Antibody Fv design against a Mycobacteriales muconolactone isomerase domain protein

The target is a muconolactone isomerase domain-containing protein from Mycobacteriales, and the sequence used may be just one domain of it. The site is a helical stretch near its N-terminus, rich in charged side chains.

Target sequence: MSTLTFLVNHIVERPAELDDHEWDNIVAREREIAAERIRRGMIAGLWRVPGRAANWGLWRVCSAEELHELLTSLPLARWSTFDVHLLARHPLMDPEDT

The binder is an antibody Fv with heavy and light variable domains, starting from: VH: DVQLQESGPSLVKPSQTLSLTCSVTGDSISLGLYSWIRKFPGNRLEYMGYVNYEGNAYYNPSLKSRISITRDTSKNQYYLDLNSVTTEDTATYYCANGNGAYWGQGTLVTVSA VL: DIVLTQSPATLSVTPGNSVSLSCRASQSVNGELHWYQQKSHESPRLLIKAVSERLSGIPSRFSGSGSGTDFTLSINSVETEDFGMYFCQQDSSHPITFGGGTKLEIK

Modelled complex:
Amino acid sequence: MSTLTFLVNHIVERPAELDDHEWDNIVAREREIAAERIRRGMIAGLWRVPGRAANWGLWRVCSAEELHELLTSLPLARWSTFDVHLLARHPLMDPEDT
Amino acid sequence: DVQLQESGPSLVKPSQTLSLTCSVTGDSISLGLYSWIRKFPGNRLEYMGYVNYEGNAYYNPSLKSRISITRDTSKNQYYLDLNSVTTEDTATYYCANGNGAYWGQGTLVTVSA
Amino acid sequence: DIVLTQSPATLSVTPGNSVSLSCRASQSVNGELHWYQQKSHESPRLLIKAVSERLSGIPSRFSGSGSGTDFTLSINSVETEDFGMYFCQQDSSHPITFGGGTKLEIK
């Protein structure tokens, strides 16, 4: 099965109406889901943006439709902005002949 | 499988600090919330607080002046310190993960002169 | 604080009969109501989360229902292993609170 590579900027804006406990529960659920997706190979890299509630993720999934479902199903999705960049394979990453 | 285990003294004198350790295996404490709960004689449960995935703590307001919950991610352990204890703090102390799916076995701490 | 009032305090039942345990909240808990079982000399065990979601490994004879402030844990055909304490818990609002418990005992 072939996969596509997406670079996703995920920015979270905490709503004013949730207290720390409610927020902590939602973030904990999201971190559990992300950890499982890392184990399954759907997320190949995940980095925090220093100083912001944001990260960059390297996603390997089968389609844009699959990525859409995965992002919009996250517990934090309603408070999130996603900037999605489809990446093409670079020829320098091709295996060398031996 | 996630497993939690409490450790610490079973007897503490009044006015001293009760200090307990929870050792966690099978999950990283940096991924979720980890809690302390106690059960008094007479089967009353009290939620004491938790430490979150970034090391910040929530405390039950009834304990806020006396309680500290901290962690050490390199040991995958988190800790309870309850200051200025009295005989009313005699209880079985449990550690648990934040969604309540996994609990330690509990440790009875008696506060007595 | 949200007060959770459990009734009855003690419920005596013959194995094979069905029972219902009540939990009433002093204000709405927005579906953040959970049920725990605690047998003698054991730790609490989460049975039902979010009113009605049975955890994996929990027998189908356990079910939860309710909304707003009134919640029920039902046990169809009680088995001898079911005797013990049952607690409800809310985490909708600070502080997190537990009910006073219902003791389920053999008649």
């Amino acid at each position: 099965m072939s996969t596509l590579t997406f670079l996703v900027n995920h920015i979270v804006e905490r709503p004013a109406e949730l207290d720390d406990h409610e927020w902590d529960n939602i973030v904990a659920r999201e971190r559990e889901i992300a950890a499982e997706r890392i184990r399954r190979g759907m997320i190949a890299g995940l980095w925090r943006v220093p100083g912001r509630a944001a990260n960059w993720g390297l996603w390997r999934v089968c389609s844009a439709e699959e990525l859409h479902e995965l992002l919009t199903s996250l517990p934090l999705a309603r408070w999130s902005t996603f900037d999605v960049h489809l990446l093409a394979r670079h020829p320098l990453m091709d295996p060398e002949d031996t | 499988d996630v497993q939690l285990q409490e450790s610490g003294p079973s007897l503490v004198k009044p006015s001293q600090t009760l200090s307990l350790t929870c050792s966690v295996t099978g999950d990283s404490i940096s991924l979720g919330l980890y809690s302390w709960i106690r059960k008094f004689p007479g089967n009353r449960l009290e939620y004491m607080g938790y430490v979150n995935y970034e090391g910040n703590a929530y405390y039950n307001p009834s304990l806020k002046s006396r309680i500290s919950i901290t962690r050490d991610t390199s040991k995958n352990q988190y800790y309870l310190d309850l200051n200025s204890v009295t005989t009313e703090d005699t209880a079985t102390y449990y550690c648990a993960n934040g969604n309540g799916a996994y609990w330690g076995q509990g440790t009875l701490v008696t506060v007595s002169a | 604080d949200i007060v959770l009032t459990q009734s009855p305090a003690t419920l005596s039942v013959t194995p094979g009969n069905s029972v219902s345990l009540s939990c009433r909240a002093s204000q709405s808990v927005n579906g953040e109501l959970h049920w725990y079982q605690q047998k003698s000399h054991e730790s609490p065990r989460l049975l039902i989360k979010a009113v009605s979601e049975r955890l994996s490994g929990i027998p189908s004879r356990f079910s939860g229902s309710g909304s707003g402030t009134d919640f029920t844990l039902s046990i169809n055909s009680v088995e001898t292993e079911d005797f013990g304490m049952y607690f409800c818990q809310q985490d909708s609002s600070h502080p997190i609170t537990f009910g006073g418990g219902t003791k389920l005992e053999i008649k």

Numbering is sequential along each chain, with no antibody scheme applied. All structures and outcomes here come from comparing computed models, and none is measured.

The site lies between target D20 and E32. In the starting design, heavy Y50, N52 and Y53 of CDR-H2 hydrogen bond to target D24, while heavy L33 of CDR-H1 rests on target D24, N25 and A28. Light D91, H94 and I96 of CDR-L3 surround target H21. Heavy S30 makes a backbone hydrogen bond to target R31, and heavy E54 pairs with target R48. Each mutant is made from, and compared with, the baseline, meaning the best design so far.

Heavy L33M+Y53D is predicted to bind worse than the starting design. The mutant cannot be placed reliably, so its contacts are unknown. Methionine is more flexible than the leucine it replaces, and aspartate puts a negative charge where the tyrosine bonds to the acidic target D24. Either could be responsible.

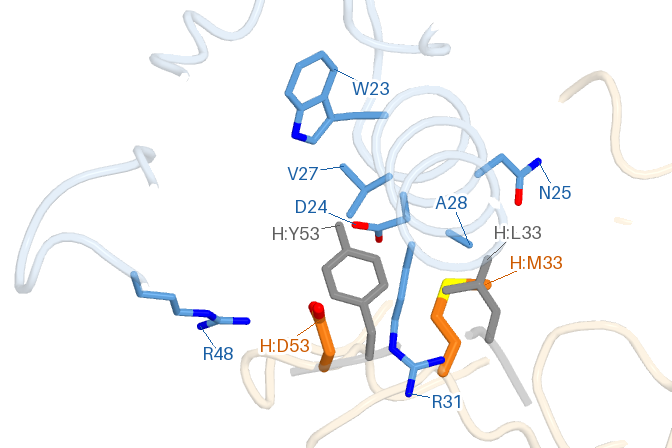
Heavy L33M+Y53D near target D24, N25, V27, A28 and R31, with old side chains in gray, new ones in orange and target residues in blue. Dashes in these pictures mark polar contacts in a single prediction; the discussion ignores those that don't recur across predictions.

Heavy L33A also scores below the baseline, again without a dependable pose. Alanine is probably too short to cover target D24, N25 and A28 as leucine does.

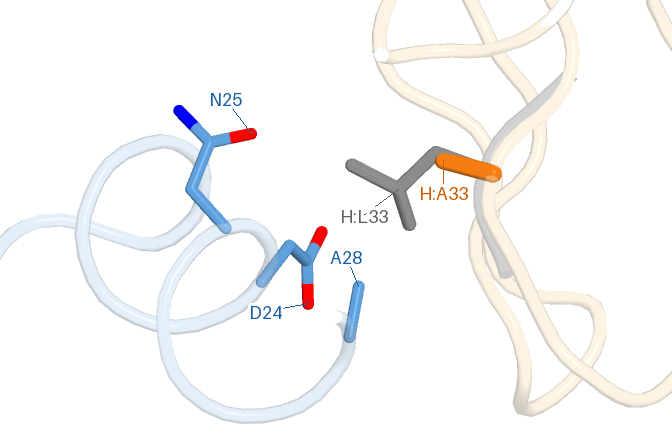
Heavy L33A, laid onto the earlier design's pose, with target D24, N25 and A28.

With heavy S30N+Y50Q, computed binding goes down and the placement is uncertain. The original serine bonds to target R31 through the backbone, and the tyrosine lies against target H21 and D24. Glutamine can still hydrogen bond but has no ring to pack with, though its effect cannot be separated from that of the asparagine.

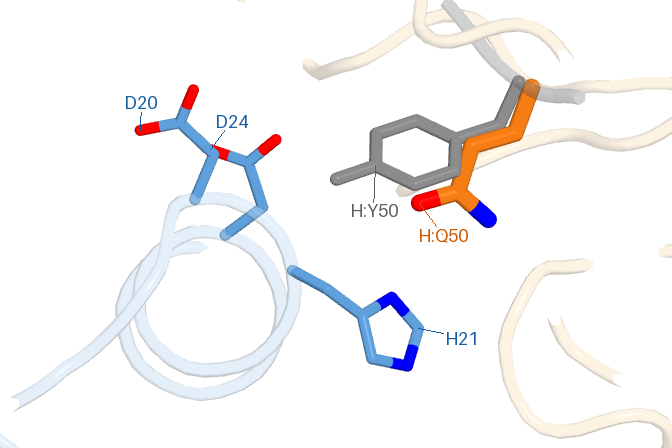
Heavy Y50Q with target D20, H21 and D24.

Heavy Y50E makes the modelled interaction weaker. No trustworthy pose emerges, but glutamate both removes the ring and brings negative charge toward target D24. Loss of the tyrosine, shared with the previous mutant, may be the common cause.

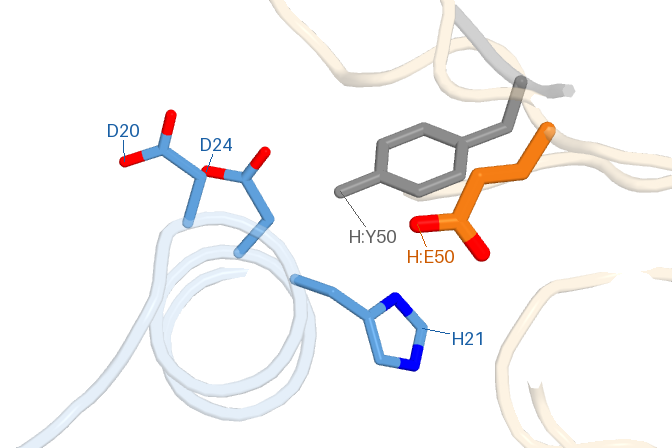
Heavy Y50E with target D20, H21 and D24.

Heavy G32S is predicted to bind worse. The glycine, in CDR-H1, only grazes target A28, and the mutant's pose is too uncertain to show why a small polar side chain costs anything here.

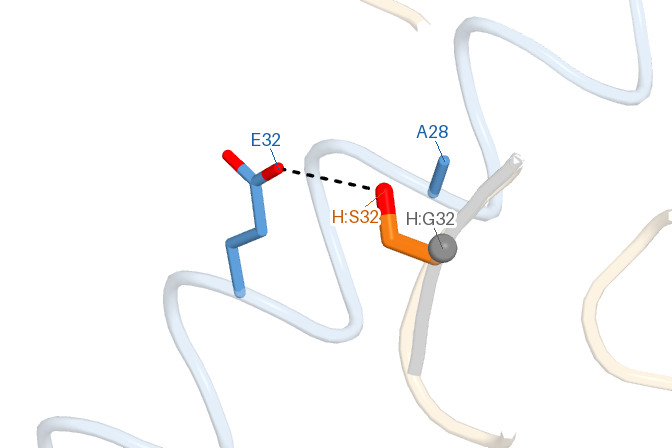
Heavy G32S with target A28 and E32.

Heavy L33T scores below the baseline and gives no settled pose. Threonine is shorter and more polar than leucine. Together with the alanine result, this suggests that the patch around target A28 needs leucine's nonpolar reach.

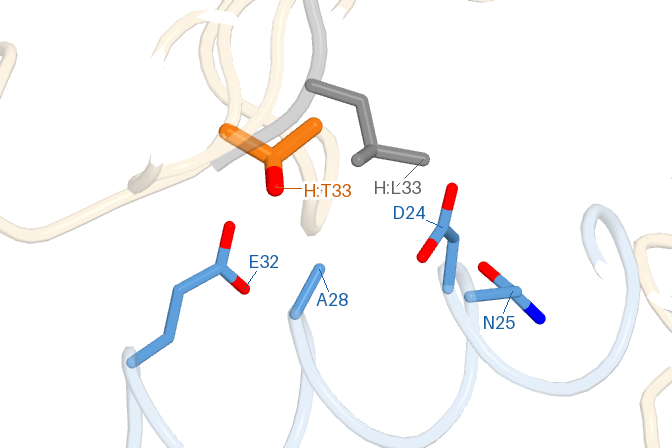
Heavy L33T with target D24, N25, A28 and E32.

Light D91T+I96H leaves computed binding about level, so the starting design remains the baseline. Light D91 has a backbone hydrogen bond to target H21 and light I96 leans on the same histidine, whereas neither replacement keeps a consistent contact. These contacts seem to count for little at this stage.

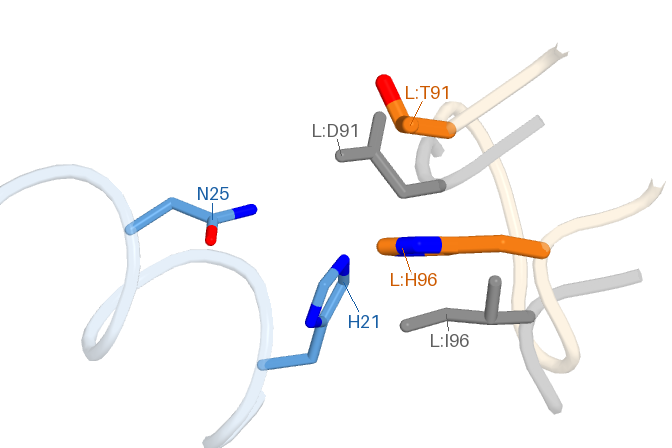
Light D91T+I96H with target H21 and N25.

With heavy G32F, the modelled interaction gets stronger, and this mutant becomes the baseline. Where glycine hardly reaches the target, phenylalanine lies against target R31 and E32. A ring can cover the aliphatic stems of these charged residues, which serine is too small to do. The surroundings also shift: heavy Y50 gains a hydrogen bond to target H21, and heavy N99 meets target E32. The link from heavy S30 to target R31 and the salt bridge from heavy E54 to target R48 both disappear, so neither looks essential.

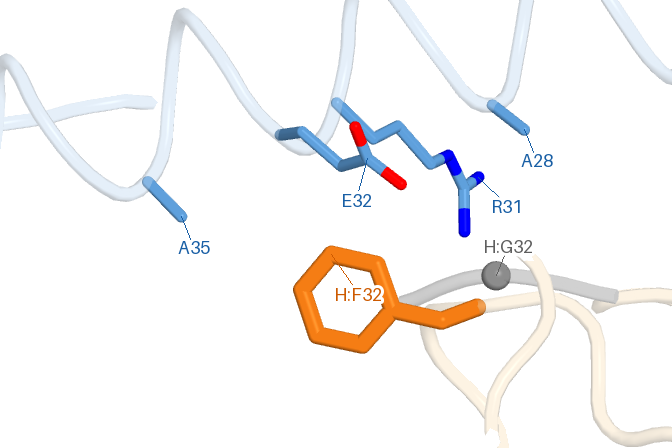
Heavy G32F with target A28, R31, E32 and A35.

Heavy G98N plus light I96S scores above the baseline, and both substitutions are carried forward. The new asparagine in CDR-H3 just brushes target N25, where glycine makes no lasting contact. Light I96 has no stable contact in this baseline, and serine makes none either. The gain may be indirect, since heavy Y58 now packs against and hydrogen bonds to target D20, and light D91 bonds to target N25. Neither substitution can be credited alone.

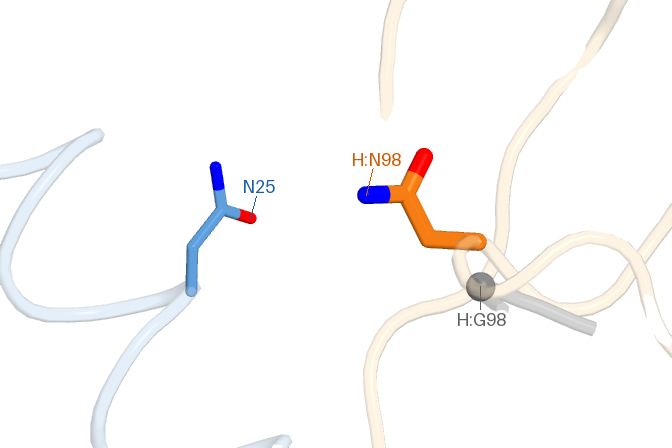
Heavy G98N with target N25.

Heavy Y58R is predicted to bind better and is kept in the baseline. This CDR-H2 position still packs against target D20, but the tyrosine's hydrogen bond gives way to salt bridges with target D20 and D24. These aspartates sit about one helical turn apart, and a long, positive side chain appears well suited to reaching both.

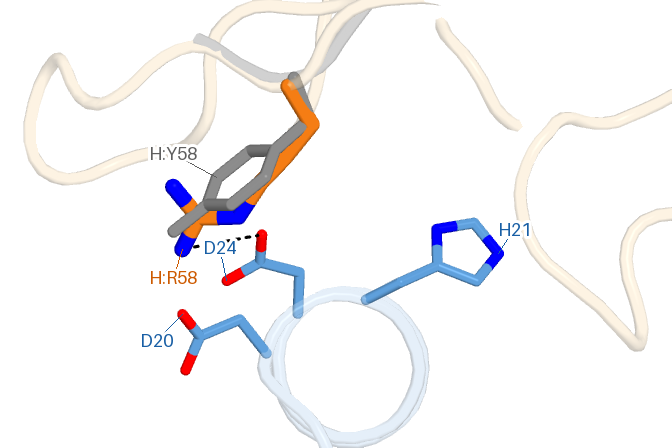
Heavy Y58R with target D20, H21 and D24.

Heavy Y53R sends computed binding sharply down. Tyrosine here hydrogen bonds to target D24 and lies across target D24, V27 and R31. Arginine forms a salt bridge with the aspartate and still touches the other two, but it loses the packing on target D24 and brings positive charge close to target R31. Repulsion and the missing ring probably outweigh the new ion pair.

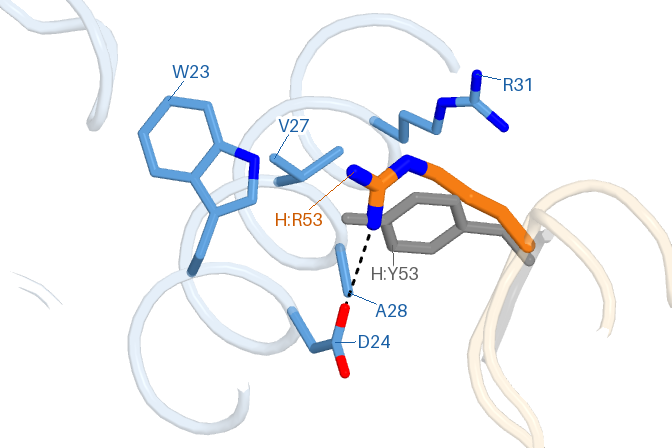
Heavy Y53R with target W23, D24, V27, A28 and R31.

Heavy R58H plus light D91T scores below the baseline. Histidine stays against target D20 and hydrogen bonds to target D24, but the arginine's salt bridges are gone. Threonine gives up the bonds from light D91 to target H21 and N25, and a salt bridge between light E32 and target R29 also breaks. Light D91T was part of a neutral mutant earlier, but the aspartate has since gained contacts, so either substitution may contribute.

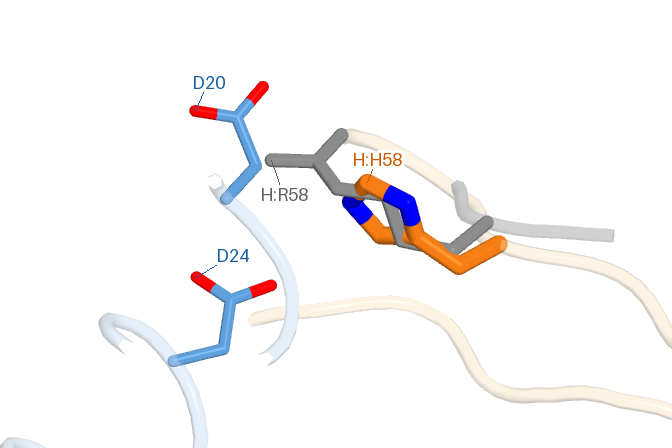
Heavy R58H with target D20 and D24.

Light S92D is predicted to bind about as well as the baseline and is not kept. Serine in this CDR-L3 position skims target H21, and aspartate skims target H21 and E22. The position seems too peripheral for the added charge to matter.

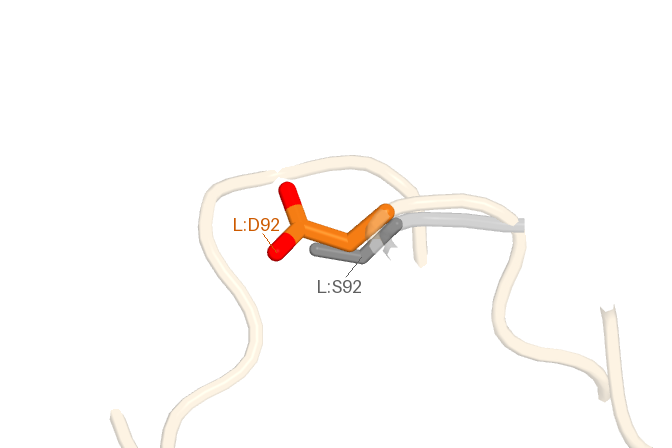
Light S92D, with no target residue close enough to be drawn.

With heavy Y53L, the modelled interaction gets much weaker. Leucine keeps contact with target V27 and R31 but neither bonds to nor covers target D24. Nearby, heavy L31 loses its backbone hydrogen bond to target R31 and heavy F32 comes off that arginine, although heavy S30 regains its own bond. Nonpolar bulk alone does not seem to replace the tyrosine.

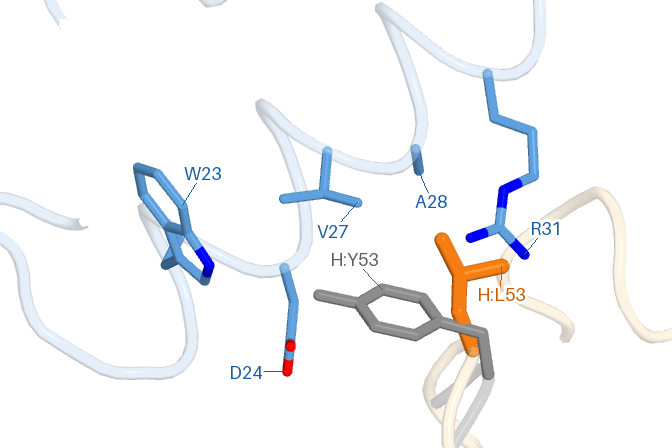
Heavy Y53L with target W23, D24, V27, A28 and R31.

Heavy Y53A scores far below the baseline. Of the tyrosine's contacts, only a faint touch on target R31 remains, and a new salt bridge from heavy E54 to that arginine does not compensate. Arginine, leucine and alanine all lack the ring and hydroxyl that let tyrosine both cover and bond to target D24, which likely explains their shared outcome.

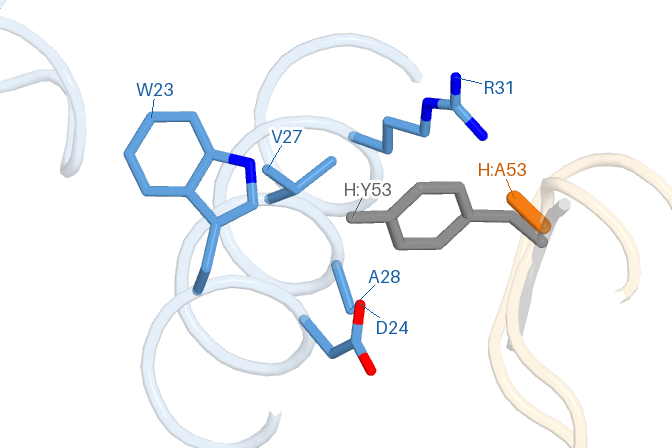
Heavy Y53A with target W23, D24, V27, A28 and R31.

The best design overall carries heavy G32F+Y58R+G98N and light I96S. It is predicted to bind far better than the starting design, with moderate confidence in the modelled interface.

Final sequence: VH: DVQLQESGPSLVKPSQTLSLTCSVTGDSISLFLYSWIRKFPGNRLEYMGYVNYEGNARYNPSLKSRISITRDTSKNQYYLDLNSVTTEDTATYYCANNNGAYWGQGTLVTVSA VL: DIVLTQSPATLSVTPGNSVSLSCRASQSVNGELHWYQQKSHESPRLLIKAVSERLSGIPSRFSGSGSGTDFTLSINSVETEDFGMYFCQQDSSHPSTFGGGTKLEIK

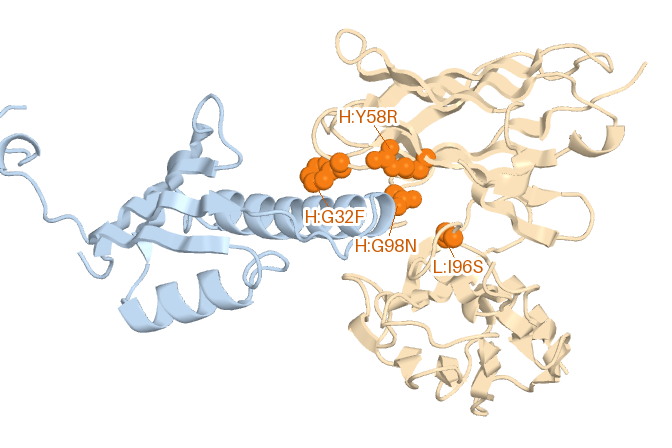
The final complex, with the target in pale blue, the binder in pale orange and side chains that differ from the start as orange spheres.

The predictions favor an interface centered on target D24, with tyrosines at heavy 50 and 53 to pack and hydrogen bond, and heavy N52 bonding alongside them. They favor leucine at heavy 33 over target A28, a ring at heavy 32 against target R31 and E32, and arginine at heavy 58 between target D20 and D24. Heavy G98N and light I96S are supported only as a pair. Light D91 and H94 hold target H21 and light E32 pairs with target R29, though their individual worth is not isolated.

The models argue against shortening heavy L33, putting serine at heavy 32, bringing acidic side chains toward target D24 and, above all, replacing heavy Y53. Positive charge suits the target's aspartate pair when it comes from heavy 58, but not from heavy 53, where it also meets target R31.